Scientist: The target is a DUF6197 family protein from Actinomadura rupiterrae.

Target sequence: MKTSTILDRAADHLSKYGWIKGFLYSPGMSEPLDRRPCCLIGALNCAETGTPKRFGSDAPLEALARHLDLDGDDAVDSRLLNWNDSDARTEEDVLAALRETAATEREAGR

Starting nanobody, numbered sequentially: QVQLQESGGGLVQAGGSLRLSCAASGRTSGIYAMGWFRQAPGKEREFVATVSWRSGNTVYADFVKGRFTLSRDNAKNMVYLQMNSLKPEDTAVYYCGAEVLVSGSSNRGFSYYWGQGTQVTVSS

In silico complex, binder last:
Amino acid sequence: MKTSTILDRAADHLSKYGWIKGFLYSPGMSEPLDRRPCCLIGALNCAETGTPKRFGSDAPLEALARHLDLDGDDAVDSRLLNWNDSDARTEEDVLAALRETAATEREAGR
Amino acid sequence: QVQLQESGGGLVQAGGSLRLSCAASGRTSGIYAMGWFRQAPGKEREFVATVSWRSGNTVYADFVKGRFTLSRDNAKNMVYLQMNSLKPEDTAVYYCGAEVLVSGSSNRGFSYYWGQGTQVTVSS
């Protein structure tokens, strides 16, 4: 599956089920994990693997980190989680990052 | 590789209070969320409350209705559940749970870890 497709599917997932900070998936709900509000990483897991407990490949994460200019020595998933969980972060920011990164990757043939 | 140890359970009369504690040890750097679940005899385990380790955001089950307050101490890897206005229906074994990010070389994900539980009994 192309990186651009995974990123677009993650944005679709967040739009449908909702976005949260601080948890991979919203706790305390009866719905299955893949039908709950989730953070950026939770949405990418669902979009790429179809299994909410398992992280997908690094390519979508690295593309997002490049787009967002998230430098550092930490693992890319940690850098994205810190970005997702920032006090100023909004759902609009996350959806825009996913869609804009998807567009960049699509133009590159990825 | 995360171990969770609950304490603070006991017997209390209806209307009383208890404070539960949970200490995390082992490879705690991956903790993303911690909180409490409970299981009454003959019932399924149910969600009570959790707190995000990074943000401090808390989520409570609807039945809590402001009676319980979850707090955390990241430096000590502790969470606390202050339970006030206890009712007989709150009688259960209370389990501490943690959502832990699994970091490693090849496969990343997350796991839930559980403590052994602490009994809370509320008499009428």
């Amino acid at each position: 599956m192309k990186t651009s497709t995974i990123l677009d599917r993650a944005a679709d997932h967040l739009s449908k089920y909702g976005w949260i900070k601080g948890f991979l998936y919203s706790p305390g709900m009866s719905e299955p994990l893949d039908r709950r509000p989730c953070c950026l990483i939770g949405a990418l897991n669902c979009a790429e693997t179809g299994t909410p407990k398992r992280f997908g490949s690094d390519a979508p994460l690295e593309a997002l980190a490049r787009h967002l200019d998230l430098d550092g020595d930490d693992a890319v998933d940690s850098r994205l989680l810190n970005w997702n969980d920032s006090d100023a972060r909004t759902e609009e920011d996350v959806l825009a990052a996913l869609r804009e990164t998807a567009a960049t990757e699509r133009e590159a043939g990825r | 590789q995360v171990q969770l140890q609950e304490s603070g359970g006991g017997l209390v009369q209806a209307g009383g209070s208890l404070r539960l504690s949970c200490a995390a040890s082992g490879r705690t750097s991956g903790i993303y969320a911690m909180g409490w679940f409970r299981q009454a005899p003959g019932k399924e385990r149910e969600f009570v409350a959790t707190v995000s380790w990074r943000s401090g955001n808390t989520v409570y089950a609807d039945f809590v209705k402001g009676r319980f307050t979850l707090s955390r101490d990241n430096a000590k890897n502790m969470v606390y559940l202050q339970m006030n206005s206890l009712k007989p229906e709150d009688t259960a074994v209370y389990y501490c749970g943690a959502e832990v990010l699994v970091s490693g070389s090849s496969n990343r994900g997350f796991s839930y870890y559980w403590g052994q539980g602490t009994q809370v009994t509320v008499s009428s």

All structures here are modelled, so every effect on binding is a prediction rather than a measurement.

What happens with isoleucine in place of Ser55, in the binder's CDR2?

Colleague: It is predicted to strengthen binding, and this mutant becomes the parent sequence. Serine only grazes the target's Gly22, whereas isoleucine rests against Lys21, Gly22 and Asp85, so the added packing probably helps. The target's Asp85 also trades a hydrogen bond with binder Tyr32 for a salt bridge with binder Arg54.

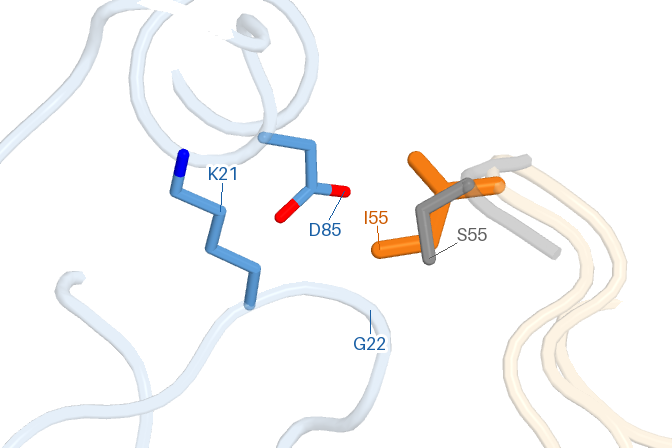
Isoleucine (orange) in place of Ser55 (gray), with target Lys21, Gly22 and Asp85 (blue). Dashes in these pictures mark polar contacts in a single prediction; some don't hold up in repeat predictions, and the text doesn't count them.

Scientist: And lysine in place of Arg108, in CDR3?

Colleague: It ranks about level, so arginine stays. Lysine preserves the positive charge, the salt bridge to target Asp58 and the packing on Phe55, though the backbone hydrogen bond to Phe55 disappears.

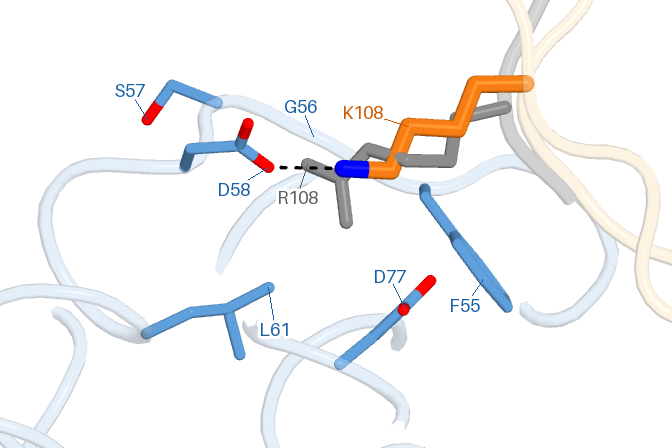
Lysine in place of Arg108, with target Phe55, Asp58 and Asp77.

Scientist: What about arginine in place of Ser52, in CDR2?

Colleague: That mutant scores below the parent sequence. Serine lies against target Gly22 and Phe23 and hydrogen-bonds to the Gly22 backbone. Arginine loses that bond while reaching Leu81 and forming a salt bridge with Asp85. The pose shifts, and binder Tyr32 leaves Gly22 and Phe23, suggesting that the long side chain doesn't fit.

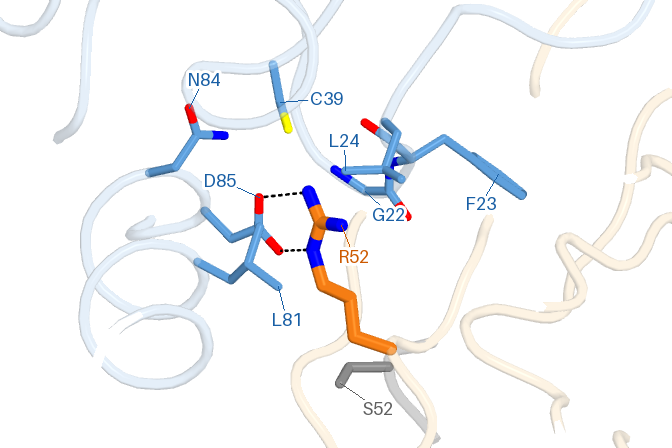
Arginine in place of Ser52 near target Gly22, Phe23 and Asp85, with the old binder laid onto the new pose.

Scientist: And isoleucine in place of Ser52?

Colleague: It ranks far worse. Isoleucine touches target Gly22 and Asp85, but has no hydroxyl for the backbone bond and loses Phe23. The binder shifts again, taking its framework Phe47 off target Pro27 and Gly28. This spot seems to need something small and polar, so serine stays.

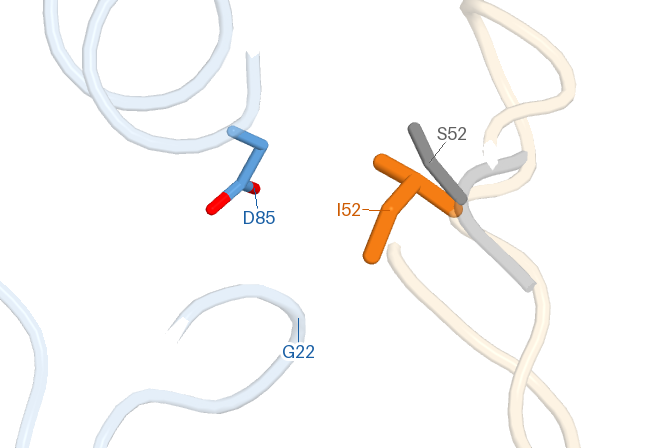
Isoleucine in place of Ser52 near target Gly22 and Asp85, with the old binder laid onto the new pose.

Scientist: How does valine do in place of Thr50, also in CDR2?

Colleague: Predicted binding is essentially unchanged, and threonine is kept. The similarly shaped residues both sit against target Phe23 and Pro27, so the hydroxyl looks dispensable. Elsewhere, binder Ser103 gains a hydrogen bond to target Asp77, while binder Phe47 loses Pro27.

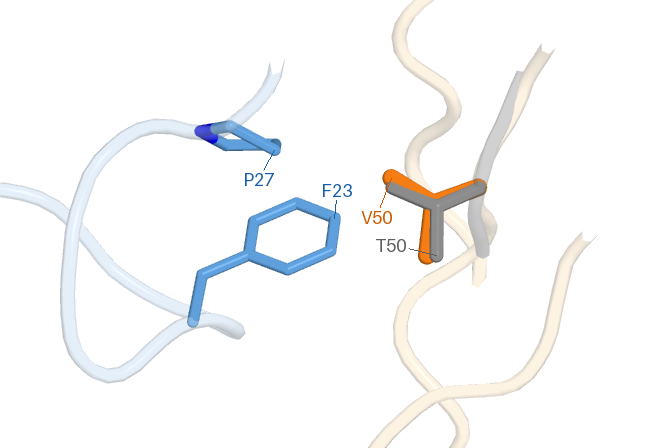
Valine in place of Thr50, with target Phe23 and Pro27.

Scientist: What does proline in place of Arg108 do?

Colleague: It scores about the same and isn't adopted. Proline gives up the salt bridge to target Asp58 and the contacts with Phe55, merely brushing the target's Arg54 and Gly56. New hydrogen bonds from binder Tyr32 to Asp85 and Ser103 to Asp77 may compensate, or arginine may contribute less than its contacts suggest.

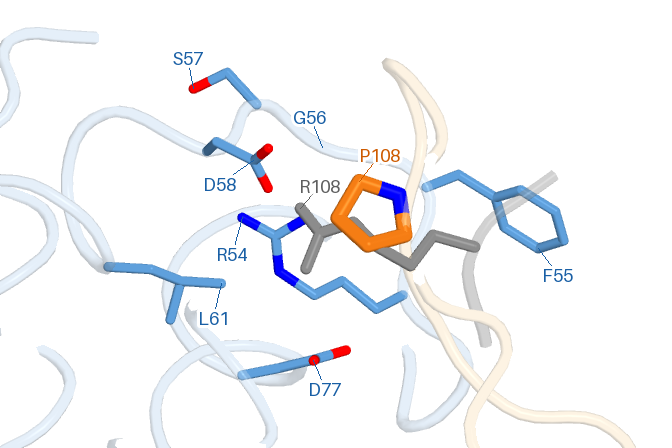
Proline in place of Arg108, with target Arg54, Phe55, Gly56 and Asp58.

Scientist: And asparagine in place of Ser103, in CDR3?

Colleague: The ranking hardly moves, so serine remains. Both polar side chains only skim target Ala75 and Asp77.

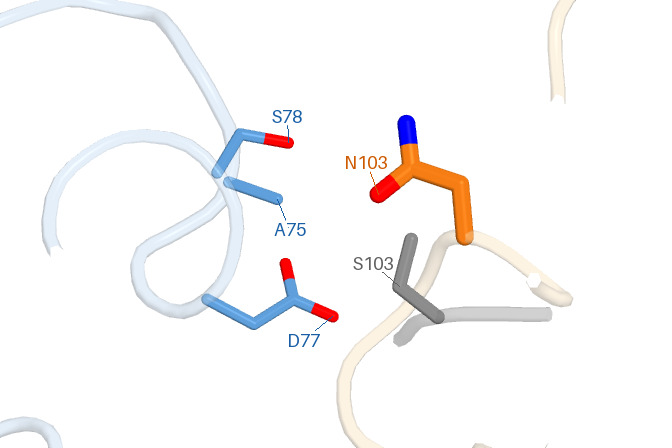
Asparagine in place of Ser103, with target Ala75 and Asp77.

Scientist: What about glutamine in place of Thr50?

Colleague: This mutant ties with the parent sequence and is set aside. Glutamine meets the same target residues, Phe23 and Pro27, so the position appears to tolerate differences in both length and polarity.

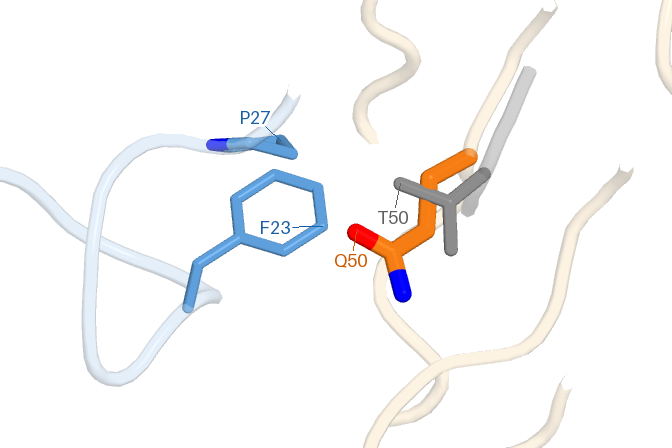
Glutamine in place of Thr50, with target Phe23 and Pro27.

Scientist: And serine in place of the binder's Arg54, in CDR2?

Colleague: That is predicted to improve binding, and it is carried forward. Arginine packs against target Leu81, hydrogen-bonds to Asn82 and pairs with Asp85. Serine simply hydrogen-bonds to Asp85, and binder Tyr32 regains its own bond there. Perhaps the smaller residue lets both hydroxyls settle around the carboxylate, which may suit it better than a flexible arginine.

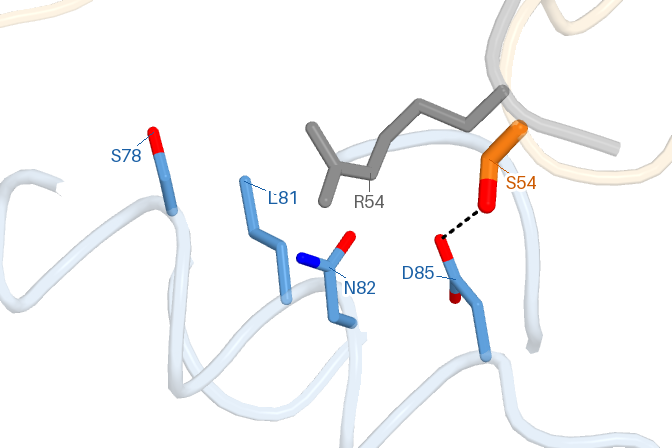
Serine in place of binder Arg54, with target Leu81, Asn82 and Asp85.

Scientist: How does leucine fare in place of Val102, in CDR3?

Colleague: It ranks alongside the new parent sequence, which keeps valine. Valine scarcely reaches target Asp77 and leucine makes no lasting contact, so the extra carbon has little to work with.

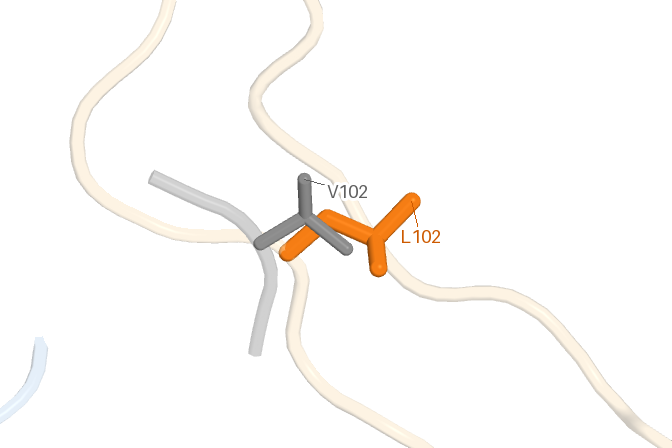
Leucine in place of Val102, with no target residue close enough to draw.

Scientist: And leucine in place of Val59, in CDR2?

Colleague: It is predicted to weaken binding greatly, so valine stays. Both pack against target Phe23 and Pro27, and the contacts don't explain the drop. Leucine's extra length and different branching may fit poorly against those rings.

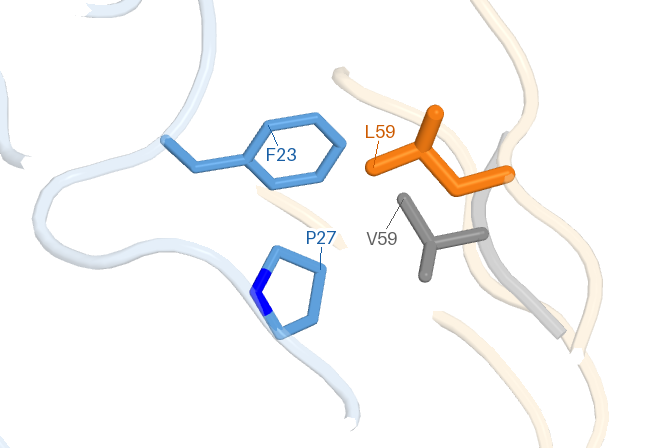
Leucine in place of Val59, with target Phe23 and Pro27.

Scientist: What about aspartate in place of Asn107, in CDR3?

Colleague: No real change is predicted, and asparagine is retained. Neither residue holds a steady contact with the target in this background, which probably explains why the added charge matters little.

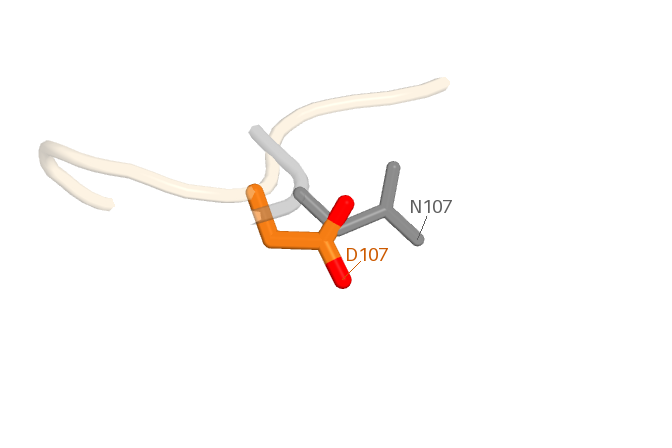
Aspartate in place of Asn107, with no target residue close enough to draw.

Scientist: And threonine in place of Tyr112, in the same loop?

Colleague: It scores above the parent sequence and replaces it. Tyrosine has no consistent target contact, but threonine hydrogen-bonds to Lys53. Other CDR3 residues join in: Glu99 forms a salt bridge with target Lys53, Arg108 forms one with Asp77, and Phe110 packs on Phe55. Removing the bulky ring may let the loop seat more closely.

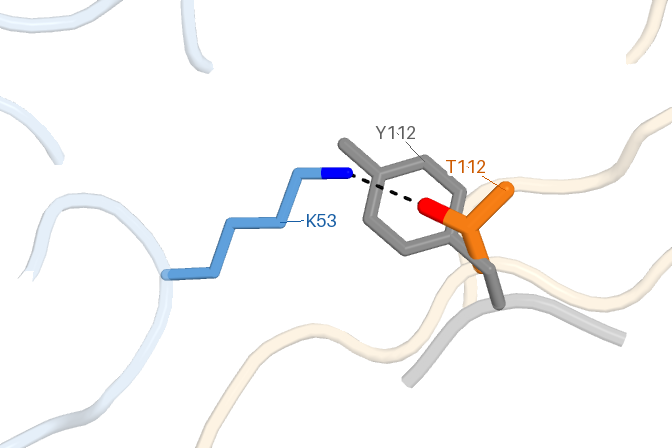
Threonine in place of Tyr112, with target Lys53.

Scientist: What does methionine do in place of Phe110, nearby?

Colleague: The mutant ranks much the same, so phenylalanine stays. Methionine loses target Phe55 but keeps the packing on Leu24 and the backbone hydrogen bond with Lys53. A flexible hydrophobic side chain seems sufficient.

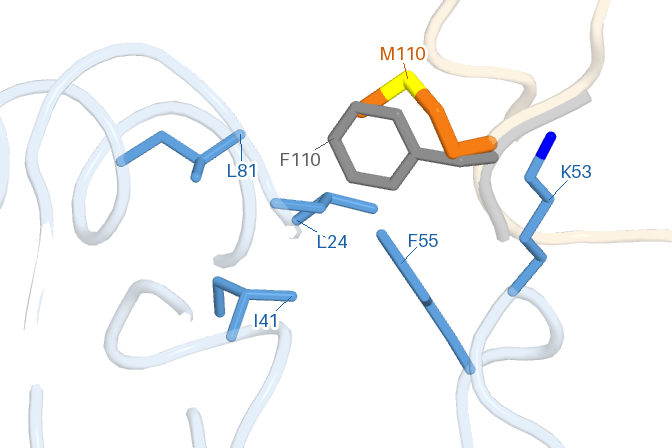
Methionine in place of Phe110, with target Leu24, Lys53 and Phe55.

Scientist: And lysine in place of Ser52?

Colleague: It is predicted to impair binding severely and is dropped. No reliable pose emerges, so its contacts can't be read. As with arginine and isoleucine, a larger residue presumably cannot reproduce serine's close fit and bond to the target's Gly22 backbone.

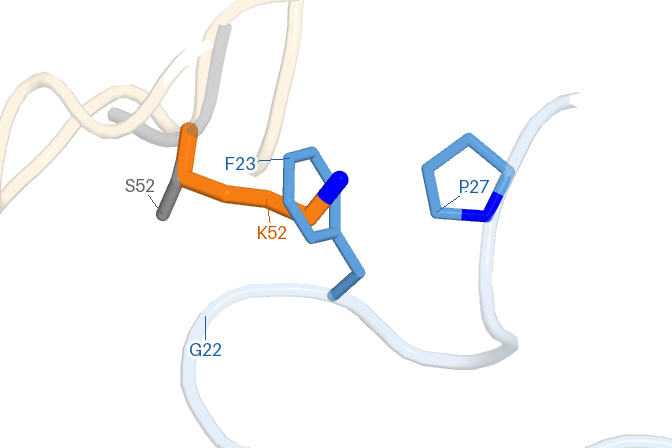
Lysine in place of Ser52 near target Gly22, Phe23 and Pro27, with the mutant laid onto the earlier design's pose.

Scientist: What about leucine in place of Tyr32, in CDR1?

Colleague: It ranks worse, and tyrosine is kept. Tyrosine lies against target Gly22, Phe23 and Leu81 and hydrogen-bonds to Asp85, while leucine reaches only Leu24. Binder Glu99 and Thr112 also lose their hold on target Lys53. The ring and hydroxyl probably both matter, though this mutation removes them together.

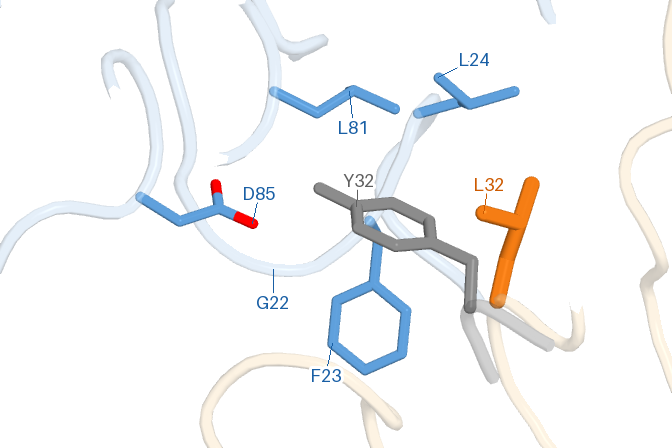
Leucine in place of Tyr32, with target Gly22, Phe23, Leu24, Leu81 and Asp85.

Scientist: Which design comes out best overall?

Colleague: The one carrying Ile55, Ser54 and Thr112. It ranks far better than the start, and its predicted interface is confident.

Final sequence: QVQLQESGGGLVQAGGSLRLSCAASGRTSGIYAMGWFRQAPGKEREFVATVSWSIGNTVYADFVKGRFTLSRDNAKNMVYLQMNSLKPEDTAVYYCGAEVLVSGSSNRGFSTYWGQGTQVTVSS

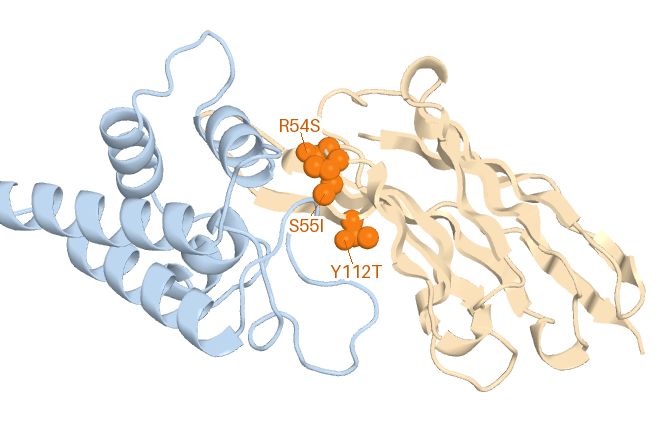
The final complex, with the target pale blue, the binder pale orange and the changed side chains as orange spheres.

Scientist: So what does this target want from a binder?

Colleague: The predictions favor a close fit around the target's Gly22, Phe23 and Pro27 loop: a small hydrogen-bonding serine at binder position 52, a compact valine at 59, and a hydrophobic isoleucine at 55. They also favor tyrosine at 32, covering Phe23 and Leu81, with its hydroxyl and that of Ser54 meeting the target's helical Asp85. In CDR3, they prefer a small polar residue at 112, joining Glu99 at target Lys53.

Binder position 110 accepts either hydrophobic residue tried. Positions 50, 102, 103 and 107 tolerate the mutations tested, as does 108 despite its salt bridge. The predictions argue against larger residues at 52, leucine at 59 or 32, and assuming that a new salt bridge will make up for a disturbed fit.